# Shaping a minibinder for the AF-9 homolog YEATS domain

The target is the YEATS domain of the protein AF-9 homolog from Schizosaccharomyces pombe.

Target sequence: RVSKCQISRPILVGNDAKPLTKEEKEKAPTDHTHTWRIFVEGVDGEDISKWVRKVVFKLHDTYNNPTRTIESPPFEVIETGWGEFDIMVRIFFAPEAHEKALTFYHHLKLHPYGPRMEEMKASGGLVESVQYEEIVFNEPFEYTYKLLSQN

Starting binder: GAFHRHYEAEFDPRTGRLYIKVTDVDAEGNRRSVEYKLTLEEVRRLDREAREGIAEIGREEPFDLDALPLEPGRRVFRLLRRIVRELRRQQ

Predicted complex (target, then binder):
Amino acid sequence: RVSKCQISRPILVGNDAKPLTKEEKEKAPTDHTHTWRIFVEGVDGEDISKWVRKVVFKLHDTYNNPTRTIESPPFEVIETGWGEFDIMVRIFFAPEAHEKALTFYHHLKLHPYGPRMEEMKASGGLVESVQYEEIVFNEPFEYTYKLLSQN
Amino acid sequence: GAFHRHYEAEFDPRTGRLYIKVTDVDAEGNRRSVEYKLTLEEVRRLDREAREGIAEIGREEPFDLDALPLEPGRRVFRLLRRIVRELRRQQ
Repeated sequence: RVSKCQISRPILVGNDAKPLTKEEKEKAPTDHTHTWRIFVEGVDGEDISKWVRKVVFKLHDTYNNPTRTIESPPFEVIETGWGEFDIMVRIFFAPEAHEKALTFYHHLKLHPYGPRMEEMKASGGLVESVQYEEIVFNEPFEYTYKLLSQN
Repeated sequence: GAFHRHYEAEFDPRTGRLYIKVTDVDAEGNRRSVEYKLTLEEVRRLDREAREGIAEIGREEPFDLDALPLEPGRRVFRLLRRIVRELRRQQ
């Protein structure tokens, strides 16, 4: 481990969603109303796959294979549905980093509400819910230190 | 060990103060939070000093504090991260 060293990288964790179009609704399960996308991304186009090994998204138990493992970018899951629920998001690092996975909980937003409710309704129901996070590697091993400090 | 950190801010227009809450969460889910209460003058000073410390490496526009209240987003995140890093560096 590199003593007295912290390296951090910003990420965003979030979802977008919109109502299904007529065509999409014909292909979706009968009671589904929206399409949505949960994701983990770098900020300002940064490629996080250099230090993120994989991301696991755990969906509501009503989905087939609700534990979704994404091992390469884009780190996202696209689905349809009707209800809002919490998605567990776990970020895994390279084995050489010797860092434990980090866990986030994201509340899936499908419906326009809150301060921007009228704006979202005017945009045809397109909604977005994004949280900015910073991954901090406190006293990282040489592997992570070299990987991130040389950029 | 690795952990994740997020920033929350609330501006109180009655007192003119910005409250910044920084929360760290480790791999076991243990949470630690620190709250800063800053005047707009202090925020502007910290923002200026943080930007001067990285002037030739990265160029960031001064944040327009007259556009409060703060809406979550990329610019607010960058501001809060910058302010907290500079505040901690000066301590």

All structures and effects on binding described here come from computational prediction, not from measurement.

## The first strand and the third helix

What does G1M+H4Y+R17T+D66S do to the starting binder?

Computed binding goes up slightly. In the binder's first strand, His4 hydrogen-bonds to target Thr103 and Glu133; Tyr4 gives up those bonds and lies against target Phe104 and Glu133. Met1 keeps a backbone bond to target Asn138, while positions 17 and 66 make no lasting contact. No single change can take the credit. This design becomes the template, the best so far, on which each step builds until another replaces it.

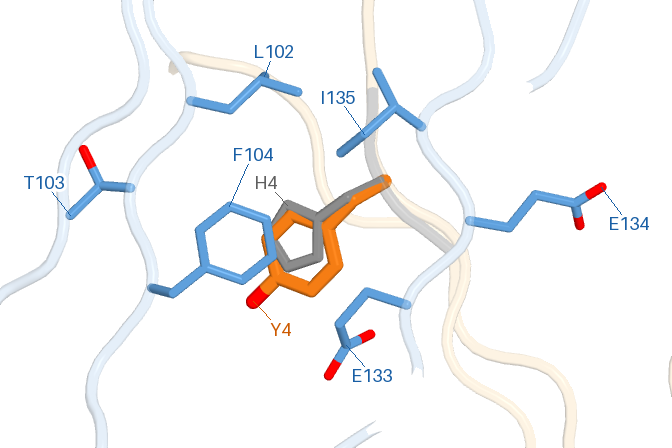
H4Y near target Phe104 and Glu133, with the old side chain gray, the new one orange and target residues blue. Dashes in these pictures mark polar contacts in a single prediction; the text follows the consensus of the predictions, so the two can differ.

How does the template respond to M1W+R5N+H6K?

These first-strand changes are predicted to weaken binding greatly. Trp1 adds packing against target Asn138, but Asn5 loses arginine's contact with target Val136, and Lys6 hydrogen-bonds to target Gln131 where histidine bonded to Glu133. The losses may outweigh the gains, and the template stays.

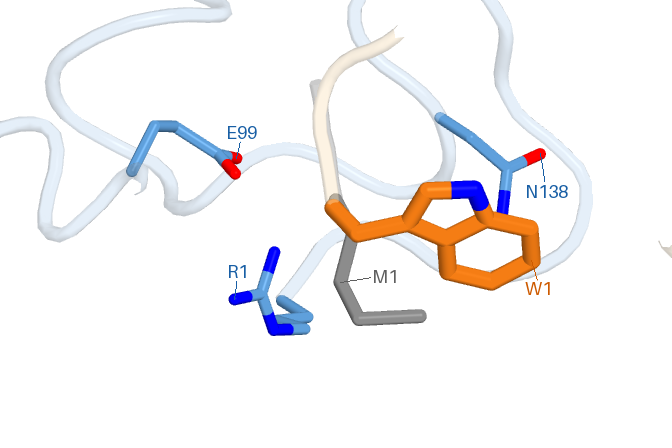
M1W beside target Arg1, Glu99 and Asn138.

What follows from V25W+R81Y?

Computed binding goes down, so neither is kept. Arg81, on the binder's third helix, hydrogen-bonds to target Ser8 and forms a salt bridge with Glu134; tyrosine only rests against Glu134. Trp25 makes no stable target contact, though its bulk could disturb the binder's second strand.

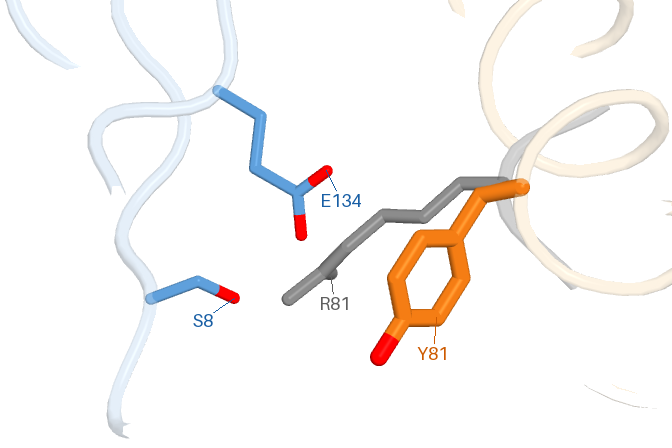
R81Y beside target Ser8 and Glu134.

What about R5K+R81L?

Computed binding is about level, and the template stands. Lys5 keeps arginine's backbone bond to target Glu134 and contact with Val136, and adds packing against Glu134. Leu81 gives up the same polar bonds as tyrosine, suggesting that they are dispensable.

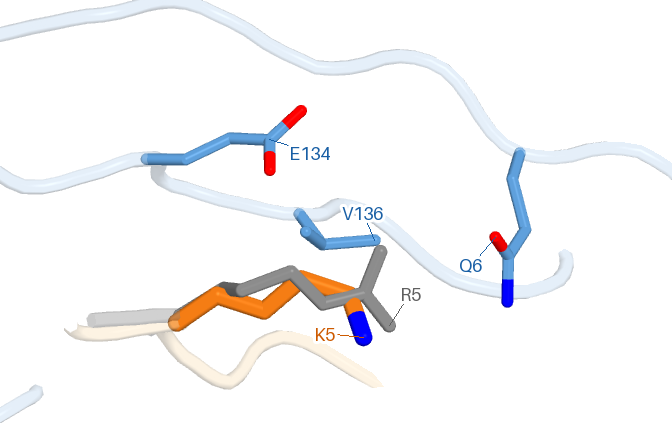
R5K beside target Gln6, Glu134 and Val136.

How does R5K+K37E+E61A+D64I fare?

Predicted binding hardly moves, and nothing carries forward. Lys5 again lies across target Glu134 and Val136. The other changes alter charges in the binder's third strand and a loop, at sites without lasting target contact, which may explain the indifference.

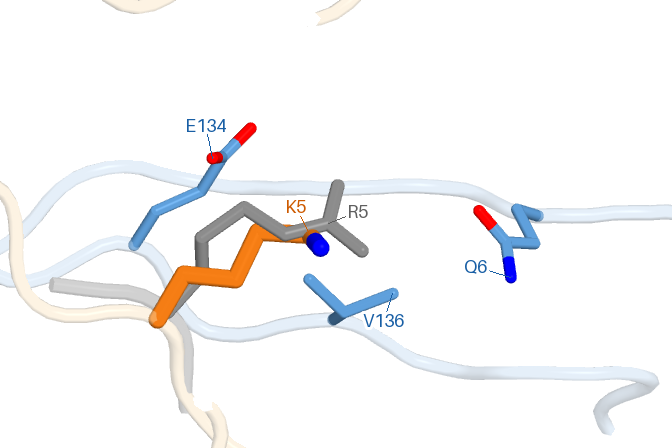
R5K with target Glu134 and Val136.

What is the effect of T39G+E61A+R81L?

Computed binding stays much the same, as the helix again trades polar bonds for leucine's simple contact with target Glu134. Binder positions 39 and 61 sit outside the interface. The template is retained.

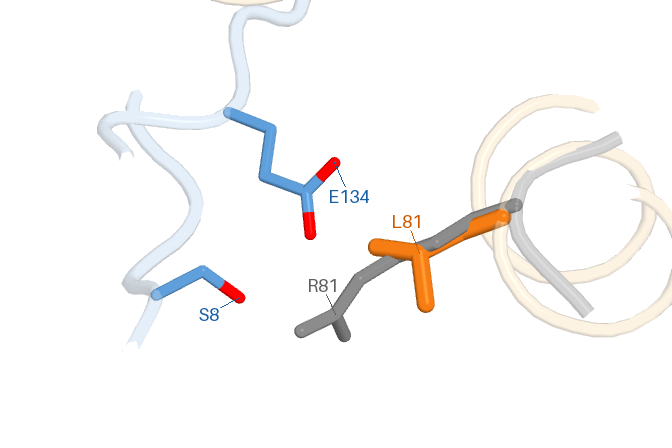
R81L beside target Ser8 and Glu134.

Where does R5K+P72E+R81L lead?

It is predicted to strengthen binding and becomes the template. Lys5 covers target Glu134 and Val136, and Leu81 now reaches target Pro10 as well as Glu134. Because R5K+R81L was neutral on the same template, P72E makes the difference in this combination. Glu72 only grazes target Arg116, so direct contact explains little. Replacing proline, which lacks a backbone hydrogen-bond donor, may let the third helix settle differently, and the opposite charges may help.

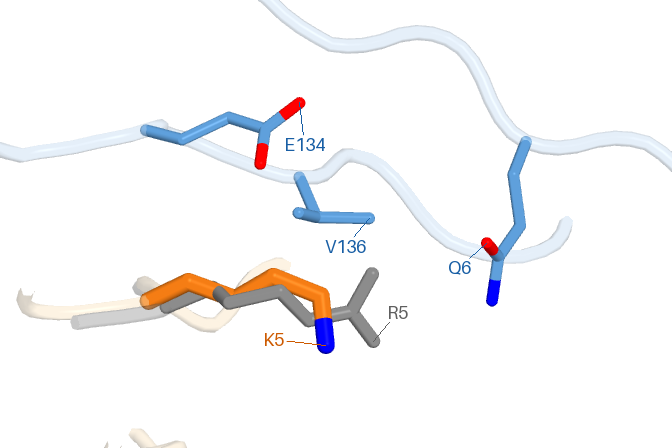
R5K among target Gln6, Glu134 and Val136.

## The scaffold and the edges of the interface

What happens with V25I+R51E?

Computed binding goes up, and both changes join the template. Neither position, in the binder's second strand and second helix respectively, holds a target contact before or after. The contacts do not explain the gain; an effect on the fold or overall charge is possible.

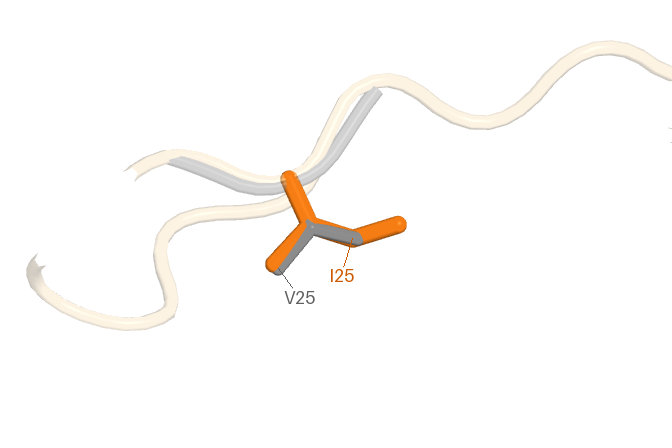
V25I, with no target residue close enough to draw.

Does K5R+Y19R+A67Q+P69M alter the prediction?

Computed binding is essentially unchanged, so the set is dropped. Arg5 forms a salt bridge with target Glu134, and loop position 69 moves from target Arg116 to Met120 and Glu128. Gln67 stays against target Pro115, while position 19 remains clear of the interface. A new salt bridge need not bring a net gain.

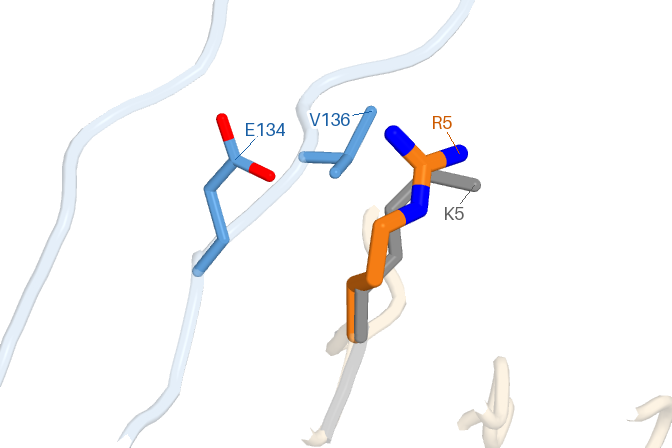
K5R beside target Glu134 and Val136.

What comes of M1Q+K5L+L70M?

No real shift in binding is predicted, and the template stays. On the third helix, Met70 extends leucine's contact with target Val130 to Phe39 and Glu128, but the neighboring binder loop lets go of target Pro115 and Arg116. Gln1 and Leu5 preserve their predecessors' contacts, suggesting that position 5 can do without a positive charge.

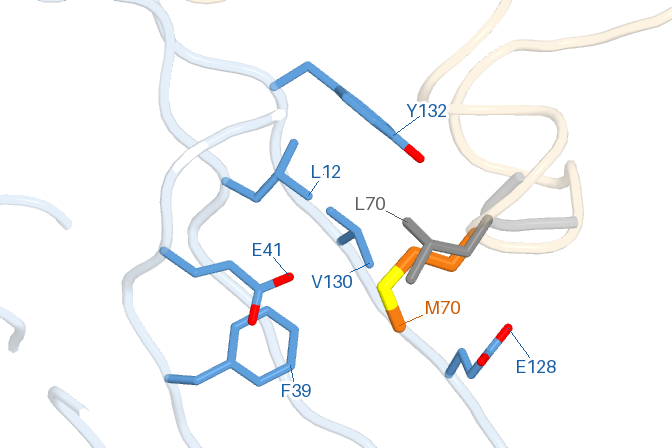
L70M near target Phe39, Glu128 and Val130.

How does E28D+F77L compare with the template?

Computed binding holds steady, and neither change is adopted. The shorter Asp28 still forms the loop's salt bridge with target Lys100. Helix residue Phe77 touches target Pro10, Val43, Tyr132 and Glu133, whereas leucine reaches only Tyr132. The ring's broad footprint appears less important than it looks.

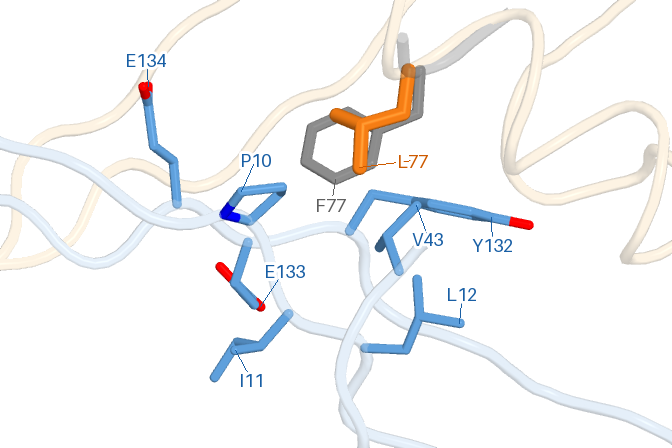
F77L near target Pro10, Val43, Tyr132 and Glu133.

What does D24E+V34E+D64V+L79Y do?

It leaves predicted binding about where it was and is set aside. These positions, spread over the binder's strands, a loop and the third helix, have no persistent target contact in either form, which fits the result.

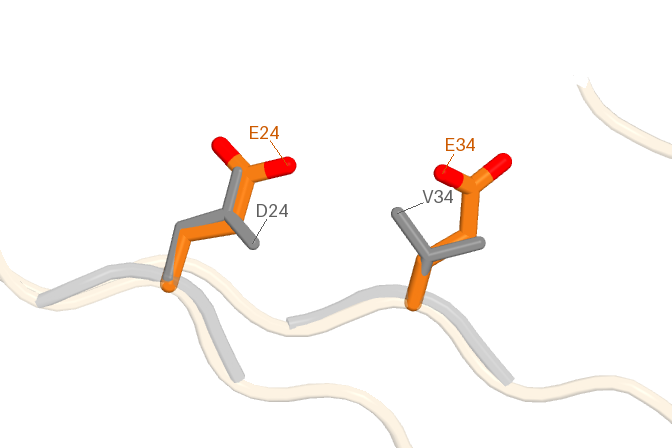
D24E+V34E, with no target residue near enough to show.

## Along the third helix

What is the result of R74A+L81R?

Computed binding goes down slightly, leaving the template in place. Arg74 leans on target Leu12 and Val43, while alanine scarcely reaches the surface. Arg81 regains its bonds to target Ser8 and Glu134. Lost packing at position 74 may be the cost, but this step does not separate the changes.

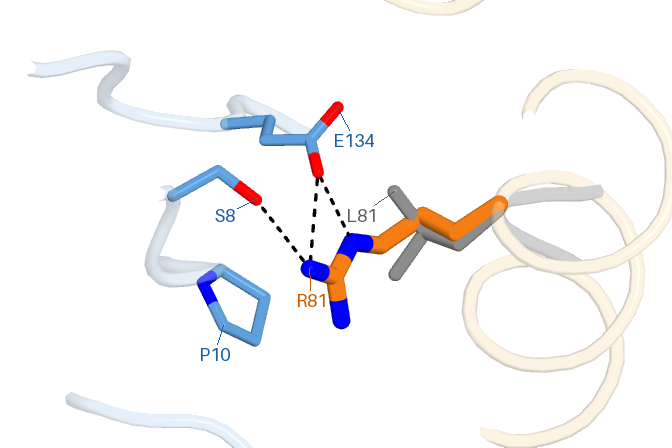
L81R beside target Ser8, Pro10 and Glu134.

And D26M+G73F?

The pair is predicted to weaken binding sharply and is discarded. Gly73 only brushes target Tyr132; phenylalanine presses against it, and the binder's first strand loses packing with target Thr103, Gln131 and Asn138. A large ring here may wedge the helix against the target and strain the strand's fit. Replacing Asp26, which removes a faint contact with target Leu102, could also contribute.

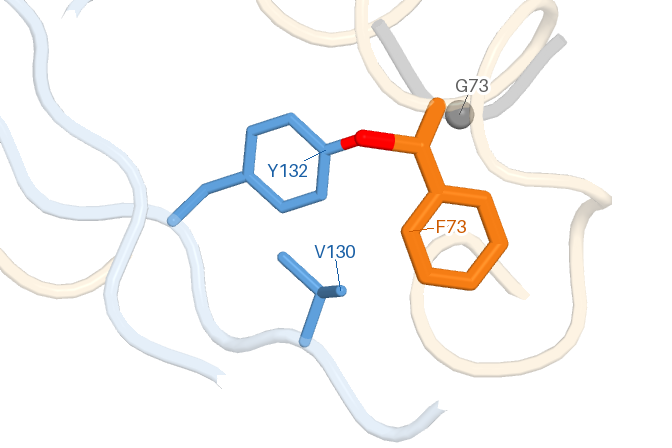
G73F beside target Val130 and Tyr132.

## The paired strand and the loops

How does K5R+A67E turn out?

Computed binding slips slightly, so the template holds. Arg5 exchanges packing against target Glu134 for a salt bridge, while binder Tyr4 loses packing with target Thr103 and Ile135. Glu67 touches target Pro115 as alanine did. The earlier, neutral step containing K5R shows the same losses, so they do not clearly explain the dip.

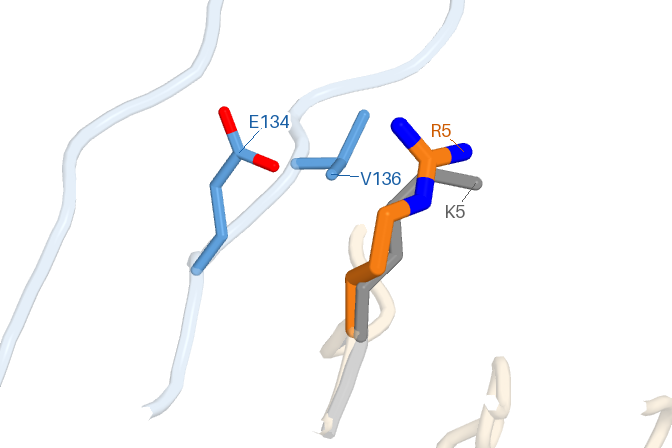
K5R with target Glu134 and Val136.

What happens under A2W+A27Q+A67Y?

Predicted binding is roughly unchanged, and none is kept. Trp2 adds contacts with target Lys100, Ala101 and Leu102, and Tyr67 spreads onto target Tyr113 and Gly114. However, Gln27 largely leaves target Lys100, and binder Tyr4 loses its hold on target Thr103. Gains and losses may cancel.

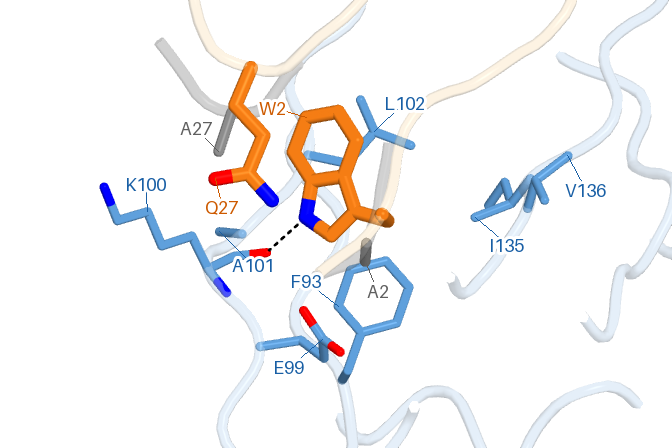
A2W+A27Q near target Phe93, Glu99, Lys100 and Leu102.

What does Y4H+L81R bring?

Computed binding goes down, and the template remains. His4 recovers a hydrogen bond to target Glu133 but loses tyrosine's packing against Thr103, Glu133 and Ile135. Arg81 restores the salt bridge to target Glu134. Together with the first step, this suggests that the larger ring suits position 4, although it is never varied alone.

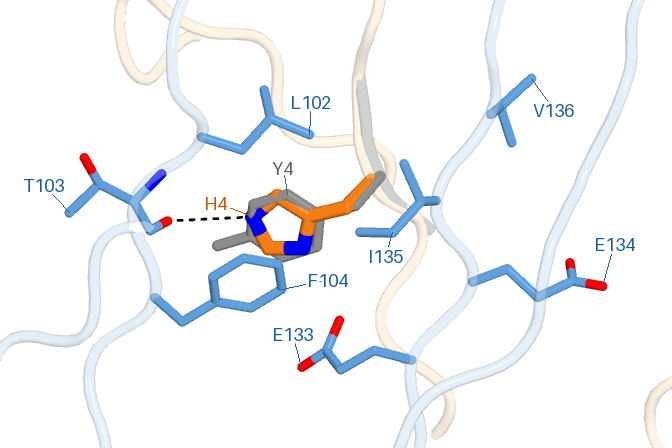
Y4H among target Leu102, Thr103, Phe104, Glu133 and Ile135.

What is predicted for F3L+K5G+R74L?

Computed binding falls steeply, and the changes are rejected. The binder adopts a different pose: positions 3 and 5 abandon their backbone bonds to target Val136 and Glu134 and both move to Tyr132. Position 74 leaves target Leu12 and Val43. Glycine is flexible and a poor strand former, so introducing it while removing the binder's Phe3 ring may loosen the strand's alignment.

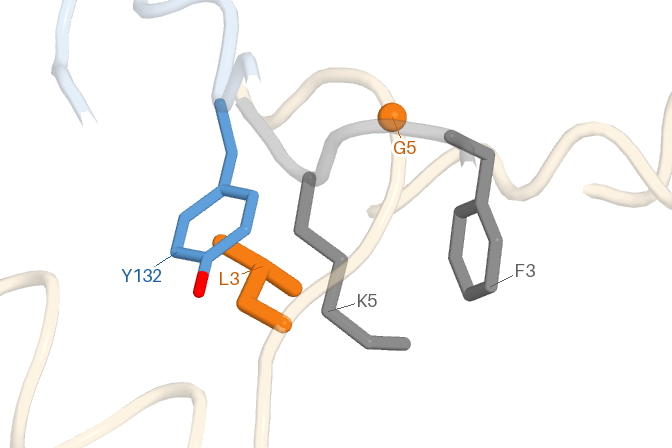
F3L+K5G near target Tyr132, with the old binder laid onto the new pose.

## The whole interface

The best design is the template formed by G1M+H4Y+R17T+D66S, then R5K+P72E+R81L, then V25I+R51E. Its computed binding is far stronger than the starting binder's, and its interface is predicted with confidence.

Final binder: MAFYKHYEAEFDPRTGTLYIKVTDIDAEGNRRSVEYKLTLEEVRRLDREAEEGIAEIGREEPFDLSALPLEEGRRVFRLLLRIVRELRRQQ

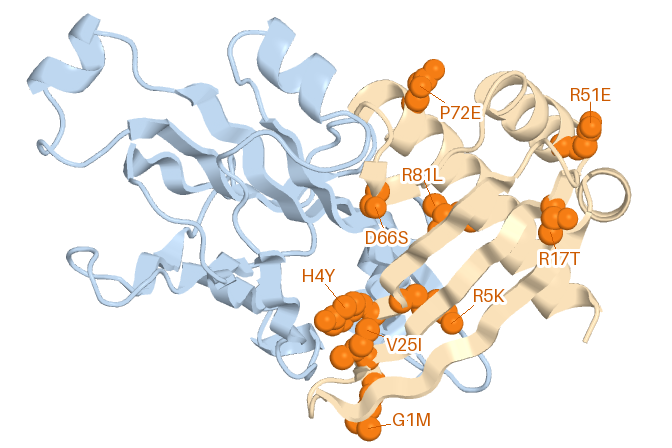
The final complex, with the target pale blue, the binder pale orange and side chains that differ from the start as orange spheres.

The predictions favor a binder strand whose positions 1, 3, 5 and 7 pair through the backbone with target Asn138, Val136, Glu134 and Tyr132. Along that strand, they support keeping Phe3, Tyr4 and His6, with a side chain at position 5 long enough to cover target Val136, such as lysine, leucine or arginine. Alanine suffices at position 2, and either acidic residue at 28 can pair with target Lys100.

On the binder's third helix, the favored combination has glutamate rather than proline at 72, glycine at 73, arginine at 74 against target Leu12 and Val43, a hydrophobic residue at 77, and leucine at 81 against target Pro10 and Glu134.

Most of these preferences are inferred from grouped changes. With that caution, the predictions argue against glycine or asparagine at binder position 5, a bulky residue at 73, and extra contacts that come at the expense of the paired strand.